The target was the Thoeris protein ThsB TIR-like domain-containing protein from Actinomycetes.

Target sequence: MAKSVFYSFHYDRDVFRVQQVRNINVLEGQPLLKAQEWESVKEQGDDAIKEWIDKQMNYKEAVIVLVGKETAGRKWINYEINRAWDMGKPLLGIRIHGLADRTGETDPKGRNPFNPKCGIELFDPTVPGNSKATYNNIVKNLELWSRRGVTKR

Starting binder sequence: MELKNGMRFKLTYETKKGKKITDLILVEKQKNGSFLIQIQATKKKVYAFPLAKNYEEMKKKLKEMLELEGFKNIKLEKLSKNEKVKLR

All structures were computed rather than measured, so every effect on binding is a prediction.

## Trial 1: Y47I and K63E

The model suggested that Y47I and K63E together greatly enhanced recognition of the target. In a binder loop, Y47 had rested against target A100 and G104, whereas isoleucine kept A100 and reached F16 and R102. The branched hydrocarbon may have suited this partly nonpolar patch better. Binder helix position 63 made no lasting contact with either side chain, although its effect was not isolated. Both mutations were carried forward into the baseline, the best design so far.

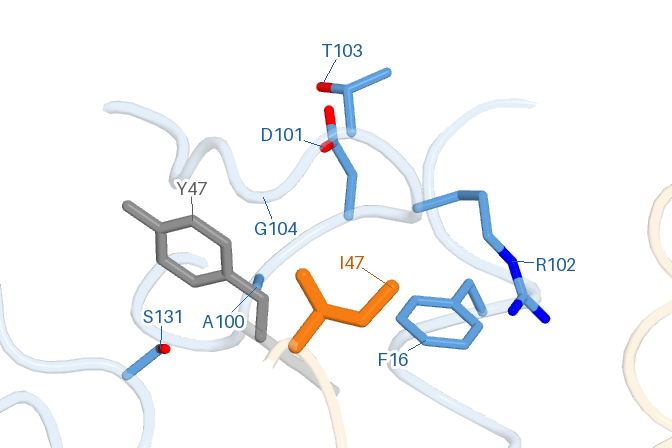
Y47I near target F16, A100, R102 and G104, with the old side chain in gray, the new one in orange and target residues in blue. Each close-up shows one of several predicted models, with close polar atoms joined by dashes; the text goes by what most predictions agree on, which may be fewer bonds.

## Trial 2: V46N, E67Y and R88Y

When V46N, E67Y and R88Y were introduced, predicted binding fell sharply. On the binder helix, Y67 gained packing and a hydrogen bond with target K34, while loop residue N46 only grazed the target. The terminal Y88 lost arginine's hydrogen bond to the target R102 backbone, and binder E69 lost its salt bridge to R102. Disruption there may have outweighed the gains.

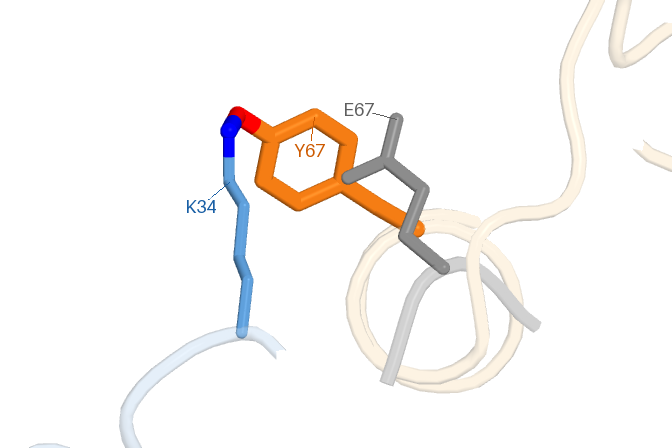
E67Y beside target K34.

## Trial 3: K61L

Carrying K61L, the binder was predicted to bind better than the baseline. The lysine, on the binder helix, had only brushed target N23 and N25, while leucine settled against N23. A shorter, less flexible side chain plausibly offered steadier packing than a loosely engaged charge. The mutation was retained.

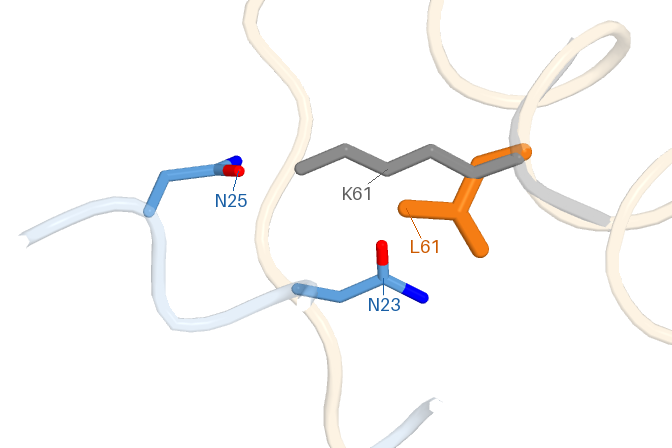
K61L beside target N23 and N25.

## Trial 4: I47S, E67D and L68D

As a result of I47S, E67D and L68D, computed affinity decreased markedly. The small loop serine no longer reached target A100. On the binder helix, D67 preserved the salt bridge to target K34, but D68 gave up leucine's packing against target Q19 and K34. Replacing hydrophobic side chains with polar ones probably cost buried surface, although the mutations' shares could not be separated.

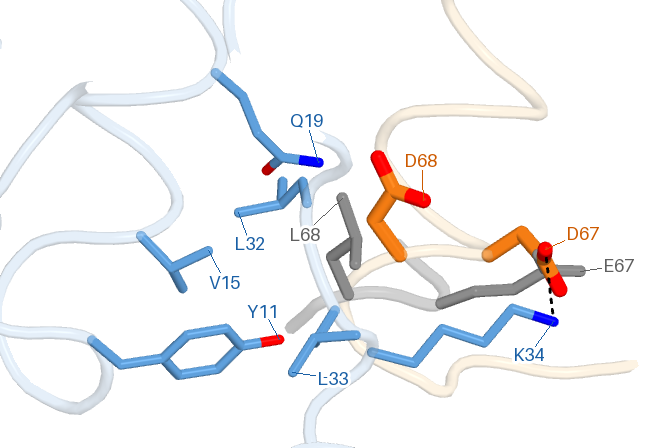
L68D and E67D near target Y11, Q19, L32 and K34.

## Trial 5: F49V and L61A

With F49V and L61A, the binder's modelled hold on the target loosened considerably. In the binder's fourth strand, V49 kept the backbone hydrogen bond and packing with target Y135 but lost the ring's contact with K132. Binder A61 scarcely reached target N23. Both mutations shortened side chains, which likely left the interface less well filled.

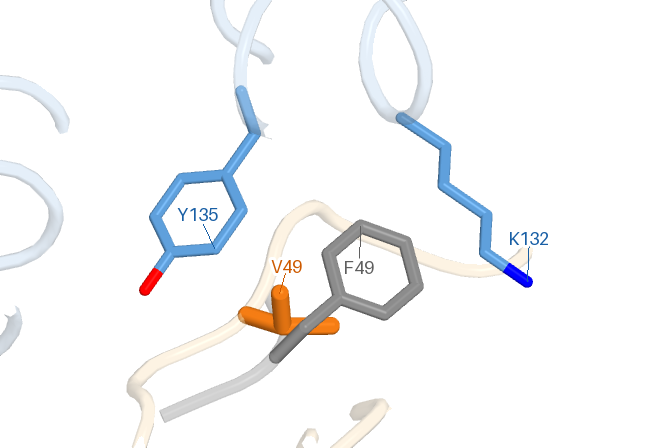
F49V beside target K132 and Y135.

## Trial 6: I39L, L66R and E69S

The model suggested that I39L, L66R and E69S severely hindered recognition. The variant could not be placed reliably, so only the former contacts offered clues. Binder strand residue I39 had skimmed target R102, helix residue L66 had leaned on it, and E69 had formed a salt bridge with it while touching target V15 and F16. Removing an acid and adding an arginine near R102 may have turned attraction into repulsion.

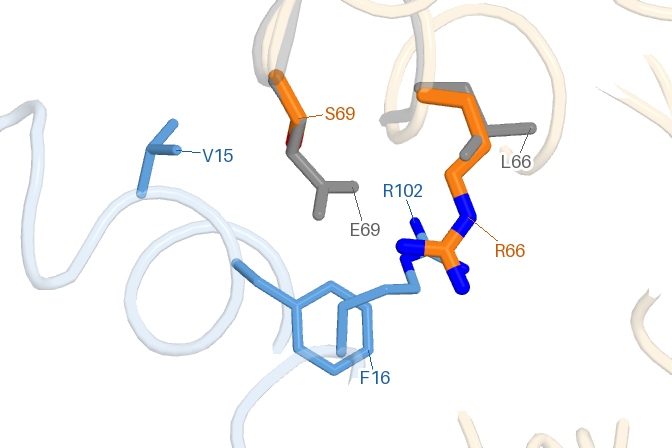
E69S and L66R near target V15, F16 and R102, with the variant superimposed on the earlier design's pose.

## Trial 7: R88L

When R88L was made alone, predicted binding dropped steeply. The binder's terminal arginine had donated a hydrogen bond to the target R102 backbone. Leucine's side chain cannot do so and found no stable alternative contact, suggesting that a hydrophobic residue was poorly suited to this polar site.

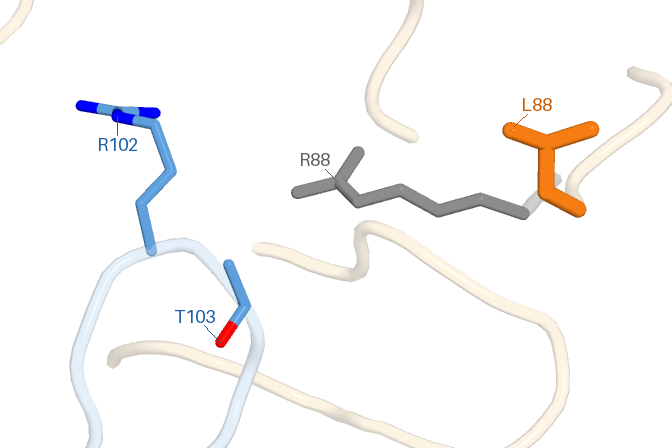
R88L beside target R102 and T103.

## Trial 8: I37V, T42S and I47Y

Carrying I37V, T42S and I47Y, the binder was expected to bind far worse than the baseline. Binder strand position 37 had no persistent target contact, and loop residue S42 lost a glancing one with target T103. The restored Y47 touched target F16 and G104 and hydrogen-bonded to the R102 backbone, but lost packing against A100 and R102. Like trial 1, this hinted that isoleucine fitted better, without isolating it.

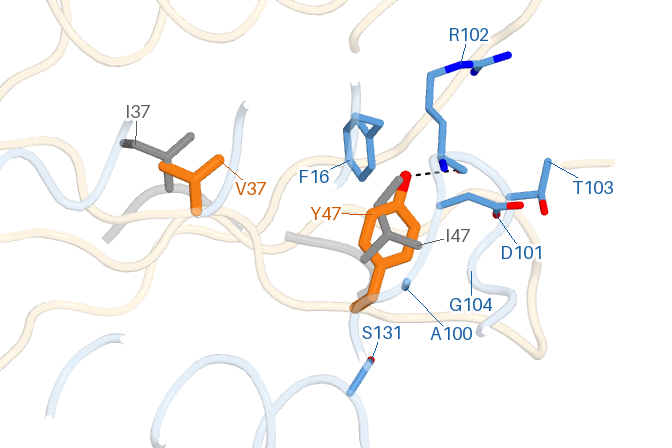
I47Y and I37V, shown with target F16, A100, R102 and G104.

## Trial 9: L68D

As a result of L68D alone, predicted affinity decreased greatly, and no dependable binding arrangement emerged. Binder L68 had nestled among target Q19, L32 and K34, with its backbone hydrogen-bonded to Y11. Aspartate is shorter and costly to remove from water, so it probably could not replace that packing. This mutation could by itself have accounted for the decline in trial 4.

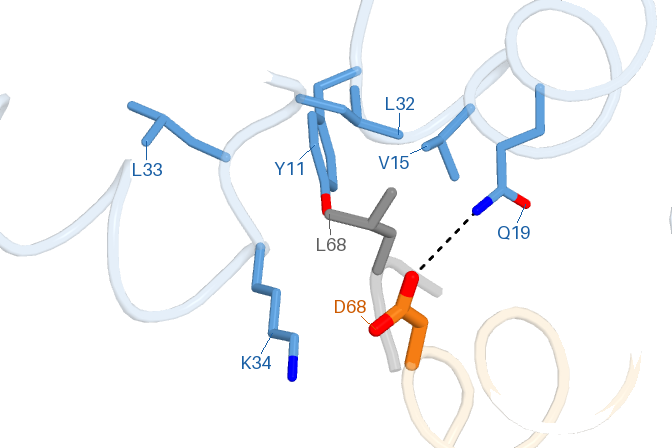
L68D near target Y11, Q19, L32 and K34.

## Trial 10: V46N, P50V and L61K

With V46N, P50V and L61K, the predicted hold on the target tightened, and the binder shifted position. Its loop residue N46 lay against target T106 and S131 and hydrogen-bonded to the S131 backbone, which valine's side chain could not do. Strand residue V50 remained peripheral, like the proline, while the restored K61 hydrogen-bonded to the target N23 backbone. Binder T42 gained a hydrogen bond to target T103, and binder I47 left target F16 and A100.

All three mutations entered the baseline. Since V46N had appeared in an unfavorable combination and leucine had earlier outperformed K61, their value seemed to depend on context.

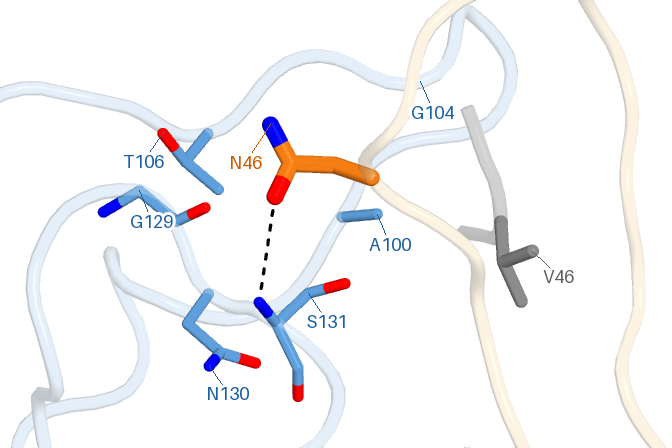
V46N near target T106 and S131, with the old binder superimposed on the new pose.

## Trial 11: D23L, N46E and M65E

The model suggested that D23L, N46E and M65E strongly hindered recognition. Binder E46 lost asparagine's packing and its hydrogen bond to target S131, perhaps because a carboxylate lacks the amide's donor. On the helix, E65 gained a hydrogen bond to target N23 but surrendered methionine's nonpolar contact with target F16. Binder strand position 23 lost only a faint contact with target R102, making the other mutations the likelier causes.

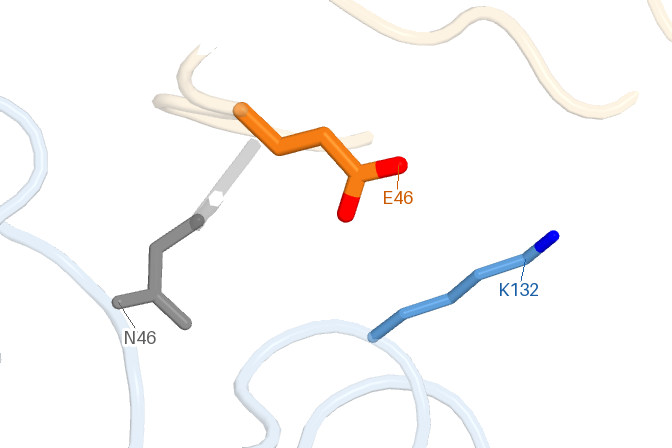
N46E near target K132, with the old binder superimposed on the new pose.

## Trial 12: A41F, L51Q and L68D

When A41F, L51Q and L68D were combined, computed binding went down substantially. In a binder loop, F41 spread across target F16, R102, T103 and G104. However, strand residue Q51 lost leucine's packing against target Y135 and V139, and D68 lost it against target Q19, L32 and K34. Both polar replacements made hydrogen bonds, but neither these nor the added ring apparently made up for the leucines.

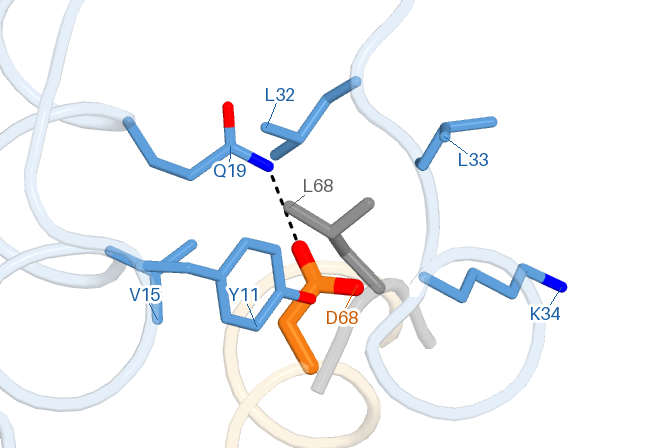
L68D near target V15, Q19, L32 and K34.

## Trial 13: E69Q and R88E

Carrying E69Q and R88E, the binder was predicted to bind much like the baseline, which was kept. Binder Q69 still touched target V15 but lost the salt bridge to R102, and binder E88 lost the bond to the R102 backbone. Binder Y13 gained packing and a hydrogen bond with R102, possibly compensating. Arginine at position 88 was thus dispensable here, and its lost bond was probably an incomplete explanation of trial 7.

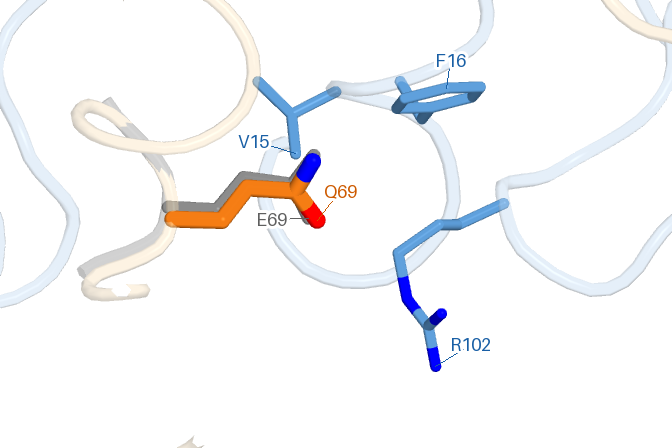
E69Q beside target V15, F16 and R102.

## Trial 14: E28K

After E28K, modelled affinity held roughly steady, and the baseline stood. This reversal in the binder's second strand replaced a salt bridge to target K132 with neighboring positive charges. The bridge had come and gone in earlier trials and likely contributed little. Binder R88 also lost its bond to target R102 without evident cost.

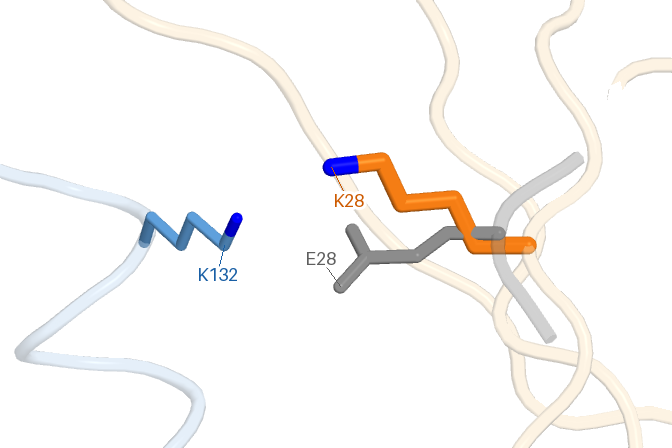
E28K beside target K132.

## Trial 15: K45Q and A48T

With K45Q and A48T, the binder's predicted hold loosened. Its loop position 45 lost a marginal contact with target G129. In the fourth strand, T48 kept alanine's contacts with target F16 and Q20 and added A100, but binder E69 and R88 lost their polar links to target R102. The branched threonine may have crowded this site, although the contacts did not settle the cause.

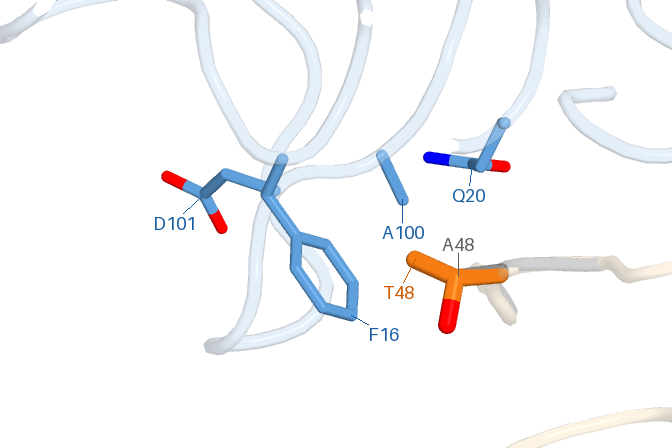
A48T near target F16, Q20 and A100.

## The final design and the target's preferences

The best design came from trial 10. It carried V46N, Y47I, P50V and K63E, had a confidently modelled interface, and was predicted to bind far better than the starting binder.

Final binder sequence: MELKNGMRFKLTYETKKGKKITDLILVEKQKNGSFLIQIQATKKKNIAFVLAKNYEEMKKKLEEMLELEGFKNIKLEKLSKNEKVKLR

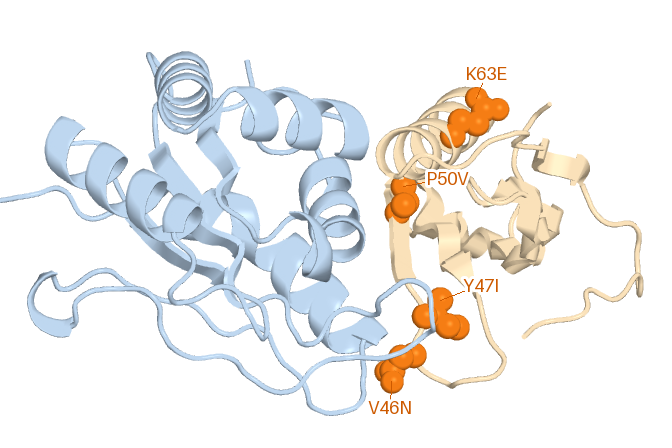
The final complex, with the target in pale blue, the binder in pale orange and side chains that differ from the start as orange spheres.

The predictions favored hydrophobic packing from the binder's helix and fourth strand. The clearest case was binder L68, against target Q19, L32 and K34. Combined mutations also supported methionine at binder position 65 against target F16, phenylalanine at 49 and leucine at 51 against target Y135, and a small residue at 48. In the adjoining loop, they favored isoleucine at 47 and a hydrogen-bonding asparagine at 46, facing target S131. Binder position 61 could engage target N23 through leucine or lysine, depending on the pose.

Individual salt bridges from binder E28 and E69 appeared replaceable. The predictions argued most directly against aspartate at 68 and leucine at 88. More tentatively, they disfavored acids at 46 and 65, added positive charge near target R102, and trading large hydrophobic contacts for small or polar side chains.